The target is a transglycosylase SLT domain-containing protein from Paenibacillaceae.

Target sequence: MPEGLVASIIKAESNYNPNAKSGAGAMGMMQLMPGTAAGLGVKNPYDPAQNINGGTKYISQMYQKYGDYQLALAAYNWGPGNVDKAIKKYGKNWAAISAHAPKETQNYVTKVMKNWG

Starting minibinder sequence: SKMEELIIKSKKLKTLKEYKDFVKELDKFGEKNKTIENLKTIIKLFTNALRWAISQGLDEEIEKLIRKIIILIVKYHEFLAEQIKANQ

All structures and effects on binding described here are computed predictions, not laboratory measurements.

## Design 1: I71Q

Does I71Q, in the binder's helix 4, weaken or strengthen binding?

Prediction: Neither; it holds steady. Glutamine rests against target E3 just as isoleucine does, suggesting that this contact need not be hydrophobic. The starting design remains the current lead.

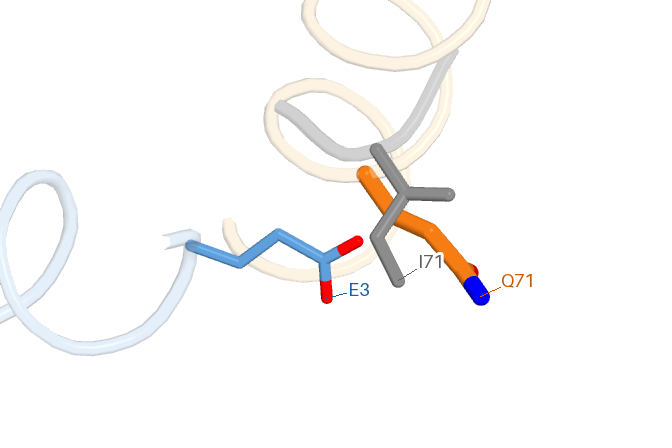
I71Q beside target E3, with the old side chain in gray, the new one in orange and target residues in blue. The close-ups each come from a single predicted structure, whose polar contacts are dashed; the text goes by what most predictions agree on, which may be fewer bonds.

## Design 2: I73E

Is I73E, in helix 4, an improvement or a regression over the current lead?

Prediction: A regression. Isoleucine lies against target I52 and N53. Glutamate hydrogen-bonds to N53 but loses I52, and the polar bond probably cannot make up for that hydrophobic contact.

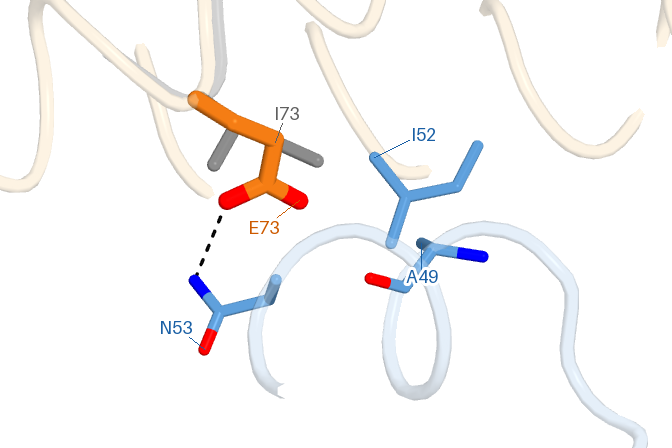
I73E with target A49, I52 and N53.

## Design 3: H77N

Would H77N, in helix 4, loosen or tighten the binder's grip?

Prediction: It tightens it. Both side chains hydrogen-bond to target N53, so the contacts alone do not explain the gain, though the smaller amide may fit more easily. H77N joins the current lead.

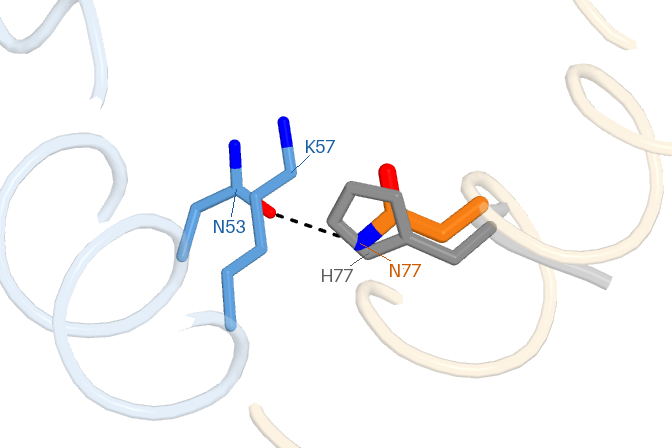
H77N with target N53 and K57.

## Design 4: I66Y

Does binding rise after I66Y, in helix 4?

Prediction: No, it falls sharply. Isoleucine nestles among target I10, Y16 and M29. With tyrosine, the binder cannot be placed reliably on the target, perhaps because the ring is too bulky for this hydrophobic patch.

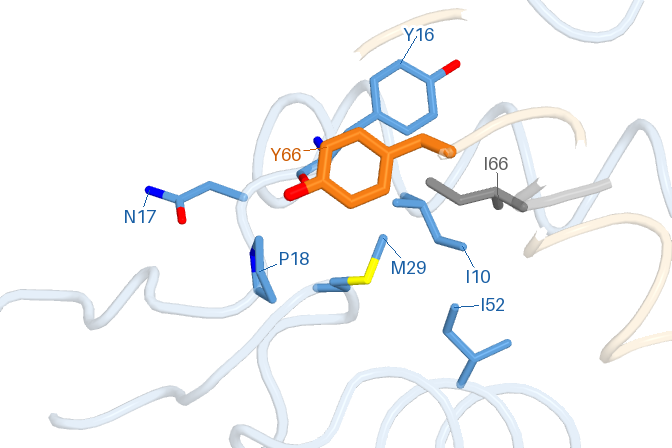
I66Y with target I10, Y16, M29 and their neighbors.

## Design 5: R67K

Does R67K, in helix 4, weaken or strengthen binding?

Prediction: It weakens it. Arginine touches target A7, while lysine keeps the positive charge and reaches both A7 and E3. These contacts offer no clear reason for the loss.

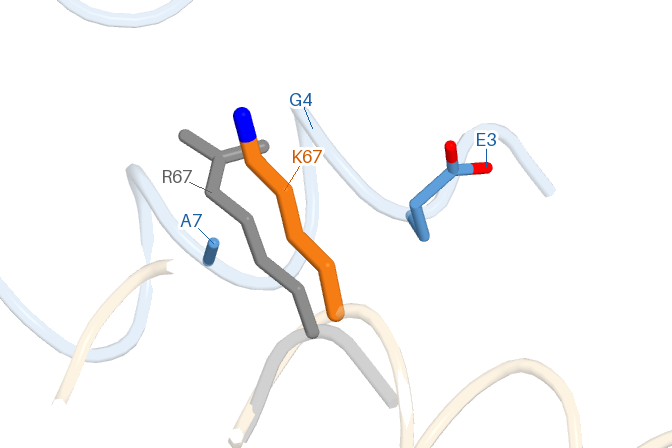
R67K with target E3, G4 and A7.

## Design 6: I54T

For binding, is I54T, in helix 3, a step forward or back?

Prediction: A step back. Both residues meet target P18. The smaller, more polar threonine finds no additional partner in this setting, so it may simply offer less hydrophobic surface.

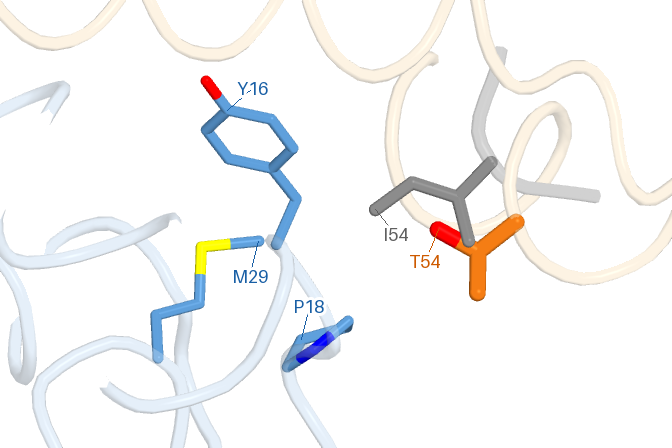
I54T with target Y16, P18 and M29.

## Design 7: I66L

What does I66L do to the binder's grip?

Prediction: It weakens it. Leucine retains target I10 and Y16 but loses M29, and binder E63 slips off target Y16. Since leucine and isoleucine are the same size, side-chain shape seems to matter here.

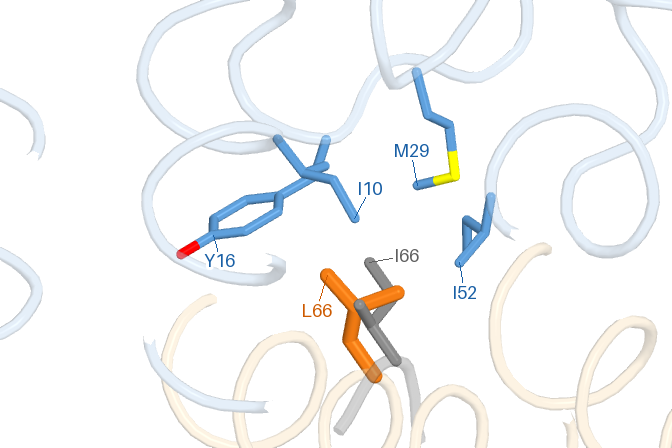
I66L with target I10, Y16, M29 and I52.

## Design 8: I70V

Does I70V, in helix 4, increase binding?

Prediction: No, it stays flat. Valine keeps target E3 and V6 but gives up A7, which binder I66 now reaches. Small adjustments among neighbors may compensate for the shorter side chain. The current lead keeps I70.

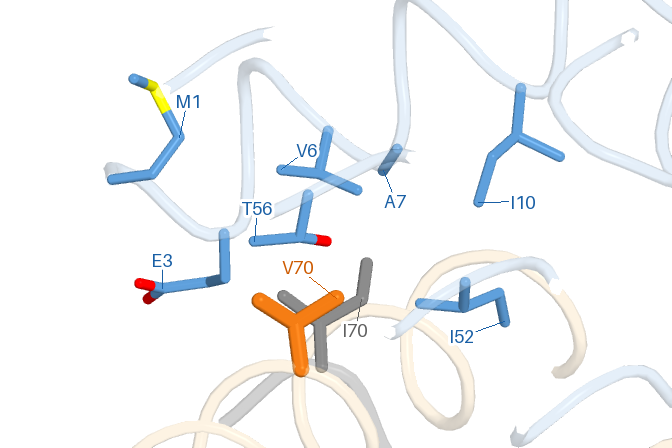
I70V with target residues including E3, V6, A7 and I10.

## Design 9: R51V

Is binding weaker or stronger with R51V, in helix 3?

Prediction: Weaker. Arginine forms a salt bridge with target D47, whereas valine makes no lasting contact. Binder K44 pairs with D47 instead, apparently too little to offset leaving position 51 without a partner.

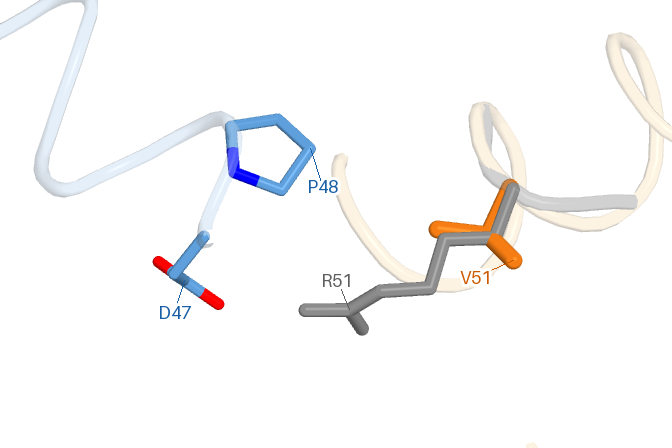
R51V with target D47 and P48.

## Design 10: E63V

Is E63V, in helix 4, an improvement or a regression?

Prediction: Neither; it performs on par. Glutamate and valine both lean on target Y16, suggesting that the charge is dispensable in this design. E63 stays.

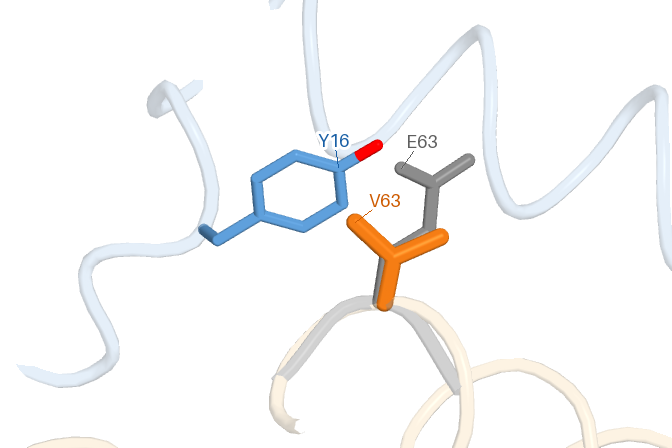
E63V with target Y16.

## Design 11: I71D

Would I71D weaken or strengthen the hold on the target?

Prediction: It weakens it. Where isoleucine touches target E3, aspartate places one negative charge beside another. Neutral glutamine is tolerated here, so repulsion is a likelier cause than polarity.

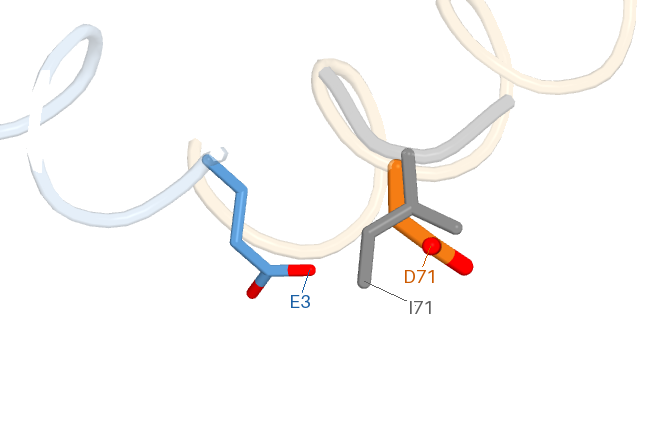
I71D with target E3.

## Design 12: N77D

Does binding rise after N77D?

Prediction: No, it falls. Asparagine's hydrogen bond to target N53 disappears, and aspartate only grazes target N53 and K57. Although similar in shape, aspartate lacks the amide's hydrogen-bond donor, which may be what this site needs.

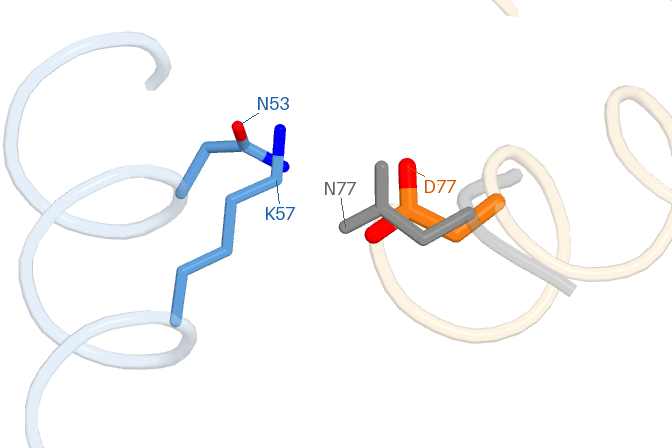
N77D with target N53 and K57.

## Design 13: R51L

Does R51L weaken or strengthen binding?

Prediction: It strengthens it. The salt bridge to target D47 gives way to a hydrophobic contact with target P48. Leucine extends farther than valine, which plausibly lets it reach the proline ring. The current lead now carries R51L/H77N.

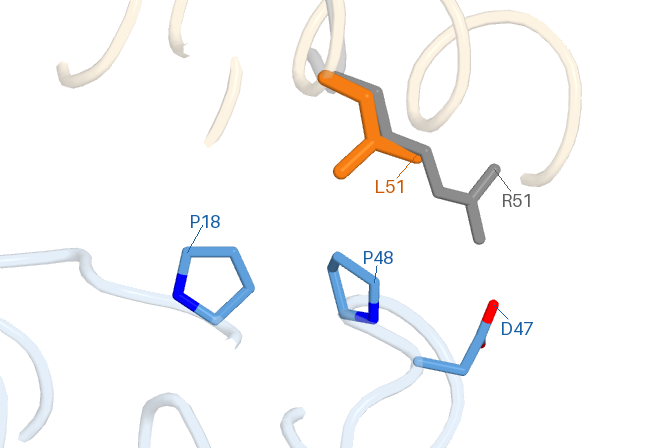
R51L with target P18, D47 and P48.

## Design 14: T47N

Does T47N, in helix 3, bind better or worse than the current lead?

Prediction: Neither; they are comparable. Asparagine preserves threonine's contact with target P48 and adds hydrogen bonds to target D47 and the A49 backbone, while binder I73 loses A49. The new bonds may only repay the cost of shedding water. T47 stays.

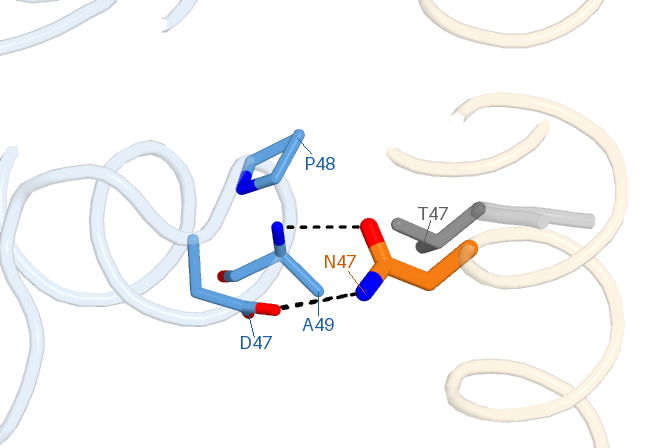
T47N with target D47, P48 and A49.

## Design 15: T41I

Would T41I, in helix 3, loosen or tighten the grip?

Prediction: Neither; it is essentially unchanged. Neither residue keeps in contact with the target, which probably explains the indifference. The substitution is not carried forward.

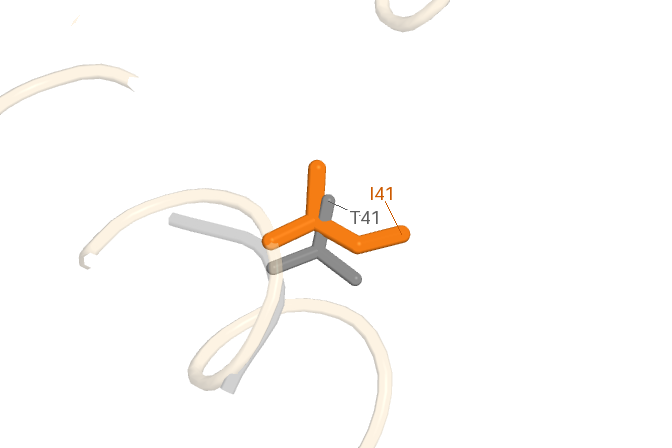
T41I, with no target residue close enough to be drawn.

## Design 16: R67T

Does binding increase with R67T?

Prediction: No, it stays level. Arginine's contact with target A7 is lost, and threonine merely brushes target E3. Contacts shift elsewhere, with binder L50 reaching target M29 and binder L51 reaching target P18, which may compensate. R67 stays.

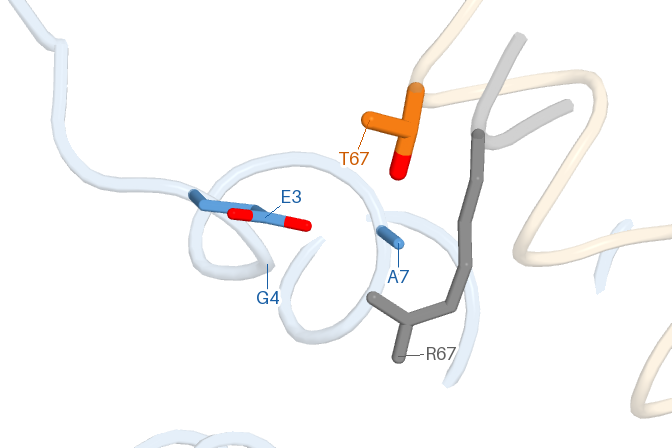
R67T with target E3, G4 and A7.

## Design 17: I70G

Is binding weaker or stronger with I70G?

Prediction: Much weaker. Isoleucine covers target E3, V6 and A7, and glycine holds none of them. Removing the side chain probably leaves a gap in the interface, and glycine's flexibility may also destabilize the helix.

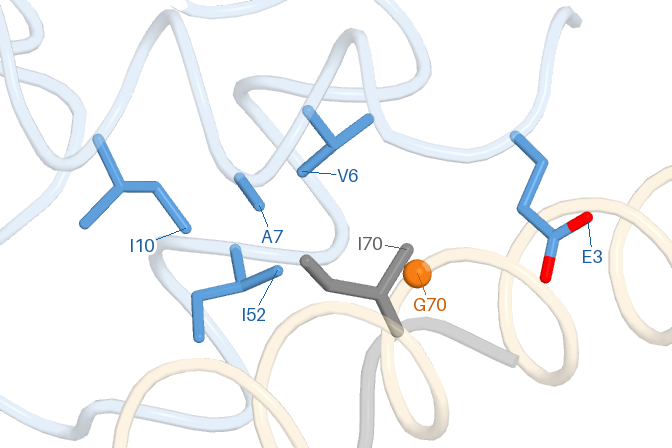
I70G with target E3, V6, A7, I10 and I52.

## Design 18: I54T

With R51L/H77N in place, is I54T an improvement or a regression?

Prediction: A large improvement. Isoleucine meets only target P18, while threonine now meets Y16 as well. Binder L50, L51 and L58 gain contacts with target M29, P18 and Y16, respectively, although helix 4 loses some of its own.

The same substitution is unfavorable in design 6, whose only difference is arginine at position 51. Leucine there may allow the smaller threonine to bring helix 3 closer to the target. I54T joins the current lead.

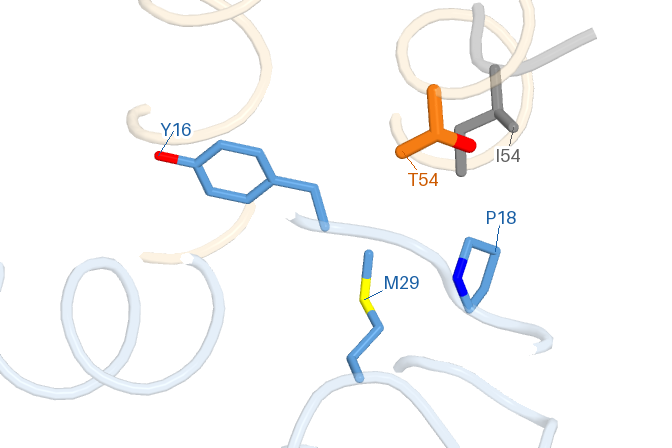
I54T with target Y16, P18 and M29.

## Design 19: T54L

What does T54L do to the binder's grip?

Prediction: It leaves it about the same. Leucine maintains the contacts with target Y16 and P18, though binder L51 loses target P18 and P48. Threonine's hydroxyl and small size therefore both seem dispensable, and reaching Y16 may matter more. T54 stays.

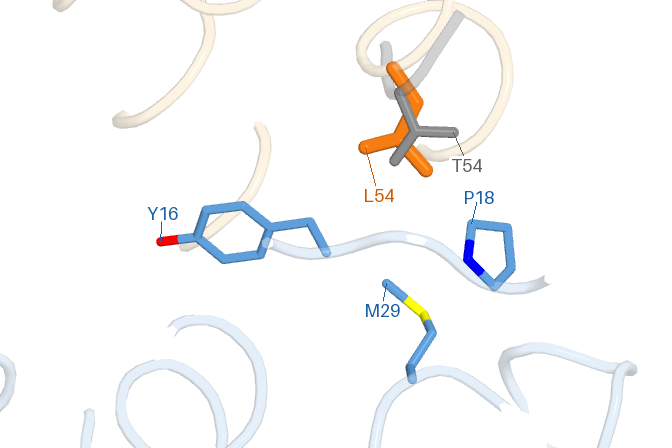
T54L with target Y16, P18 and M29.

## What the target wants

The best design overall is design 18, carrying R51L/I54T/H77N, and it is predicted to bind far better than the starting design.

Final sequence: SKMEELIIKSKKLKTLKEYKDFVKELDKFGEKNKTIENLKTIIKLFTNALLWATSQGLDEEIEKLIRKIIILIVKYNEFLAEQIKANQ

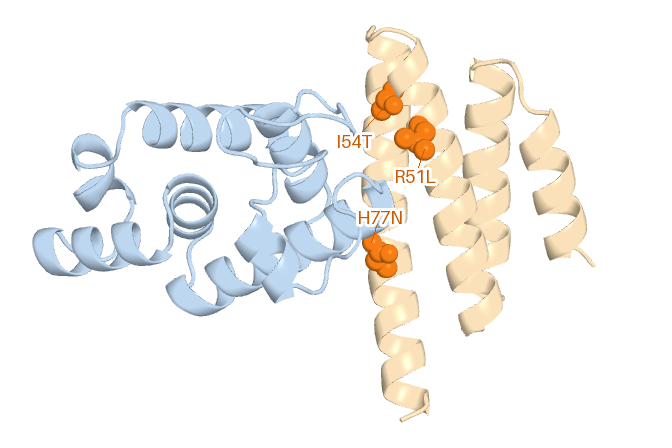
The final complex, with the target in pale blue, the binder in pale orange and side chains that differ from the start as orange spheres.

The predictions favor a hydrophobic face on binder helix 4, built from I66, I70 and I73. In the final complex, I66 sits against target Y16, I70 spans target V6, A7, I10, Y16 and I52, and I73 meets target A49 and I52. Isoleucine suits all three positions, and valine is acceptable at 70. Tyrosine at 66 and glycine at 70 are the costliest choices, while leucine at 66 and glutamate at 73 are also disfavored.

On helix 3, the predictions favor leucine at 51, against target P18 and P48, combined with threonine or leucine at 54, against target Y16 and P18. These positions are best chosen together, since T54 helps beside L51 but hurts beside R51. Valine at 51 appears too short.

At binder position 77, the preferred residue is asparagine, a compact hydrogen-bond donor that ends up bonded to the backbone of target A49 and resting against target N53. Aspartate is disfavored both there and at binder position 71, near target E3. Position 67 accepts arginine or threonine but fares worse with lysine, while the substitutions tried at 41, 47 and 63 make little predicted difference.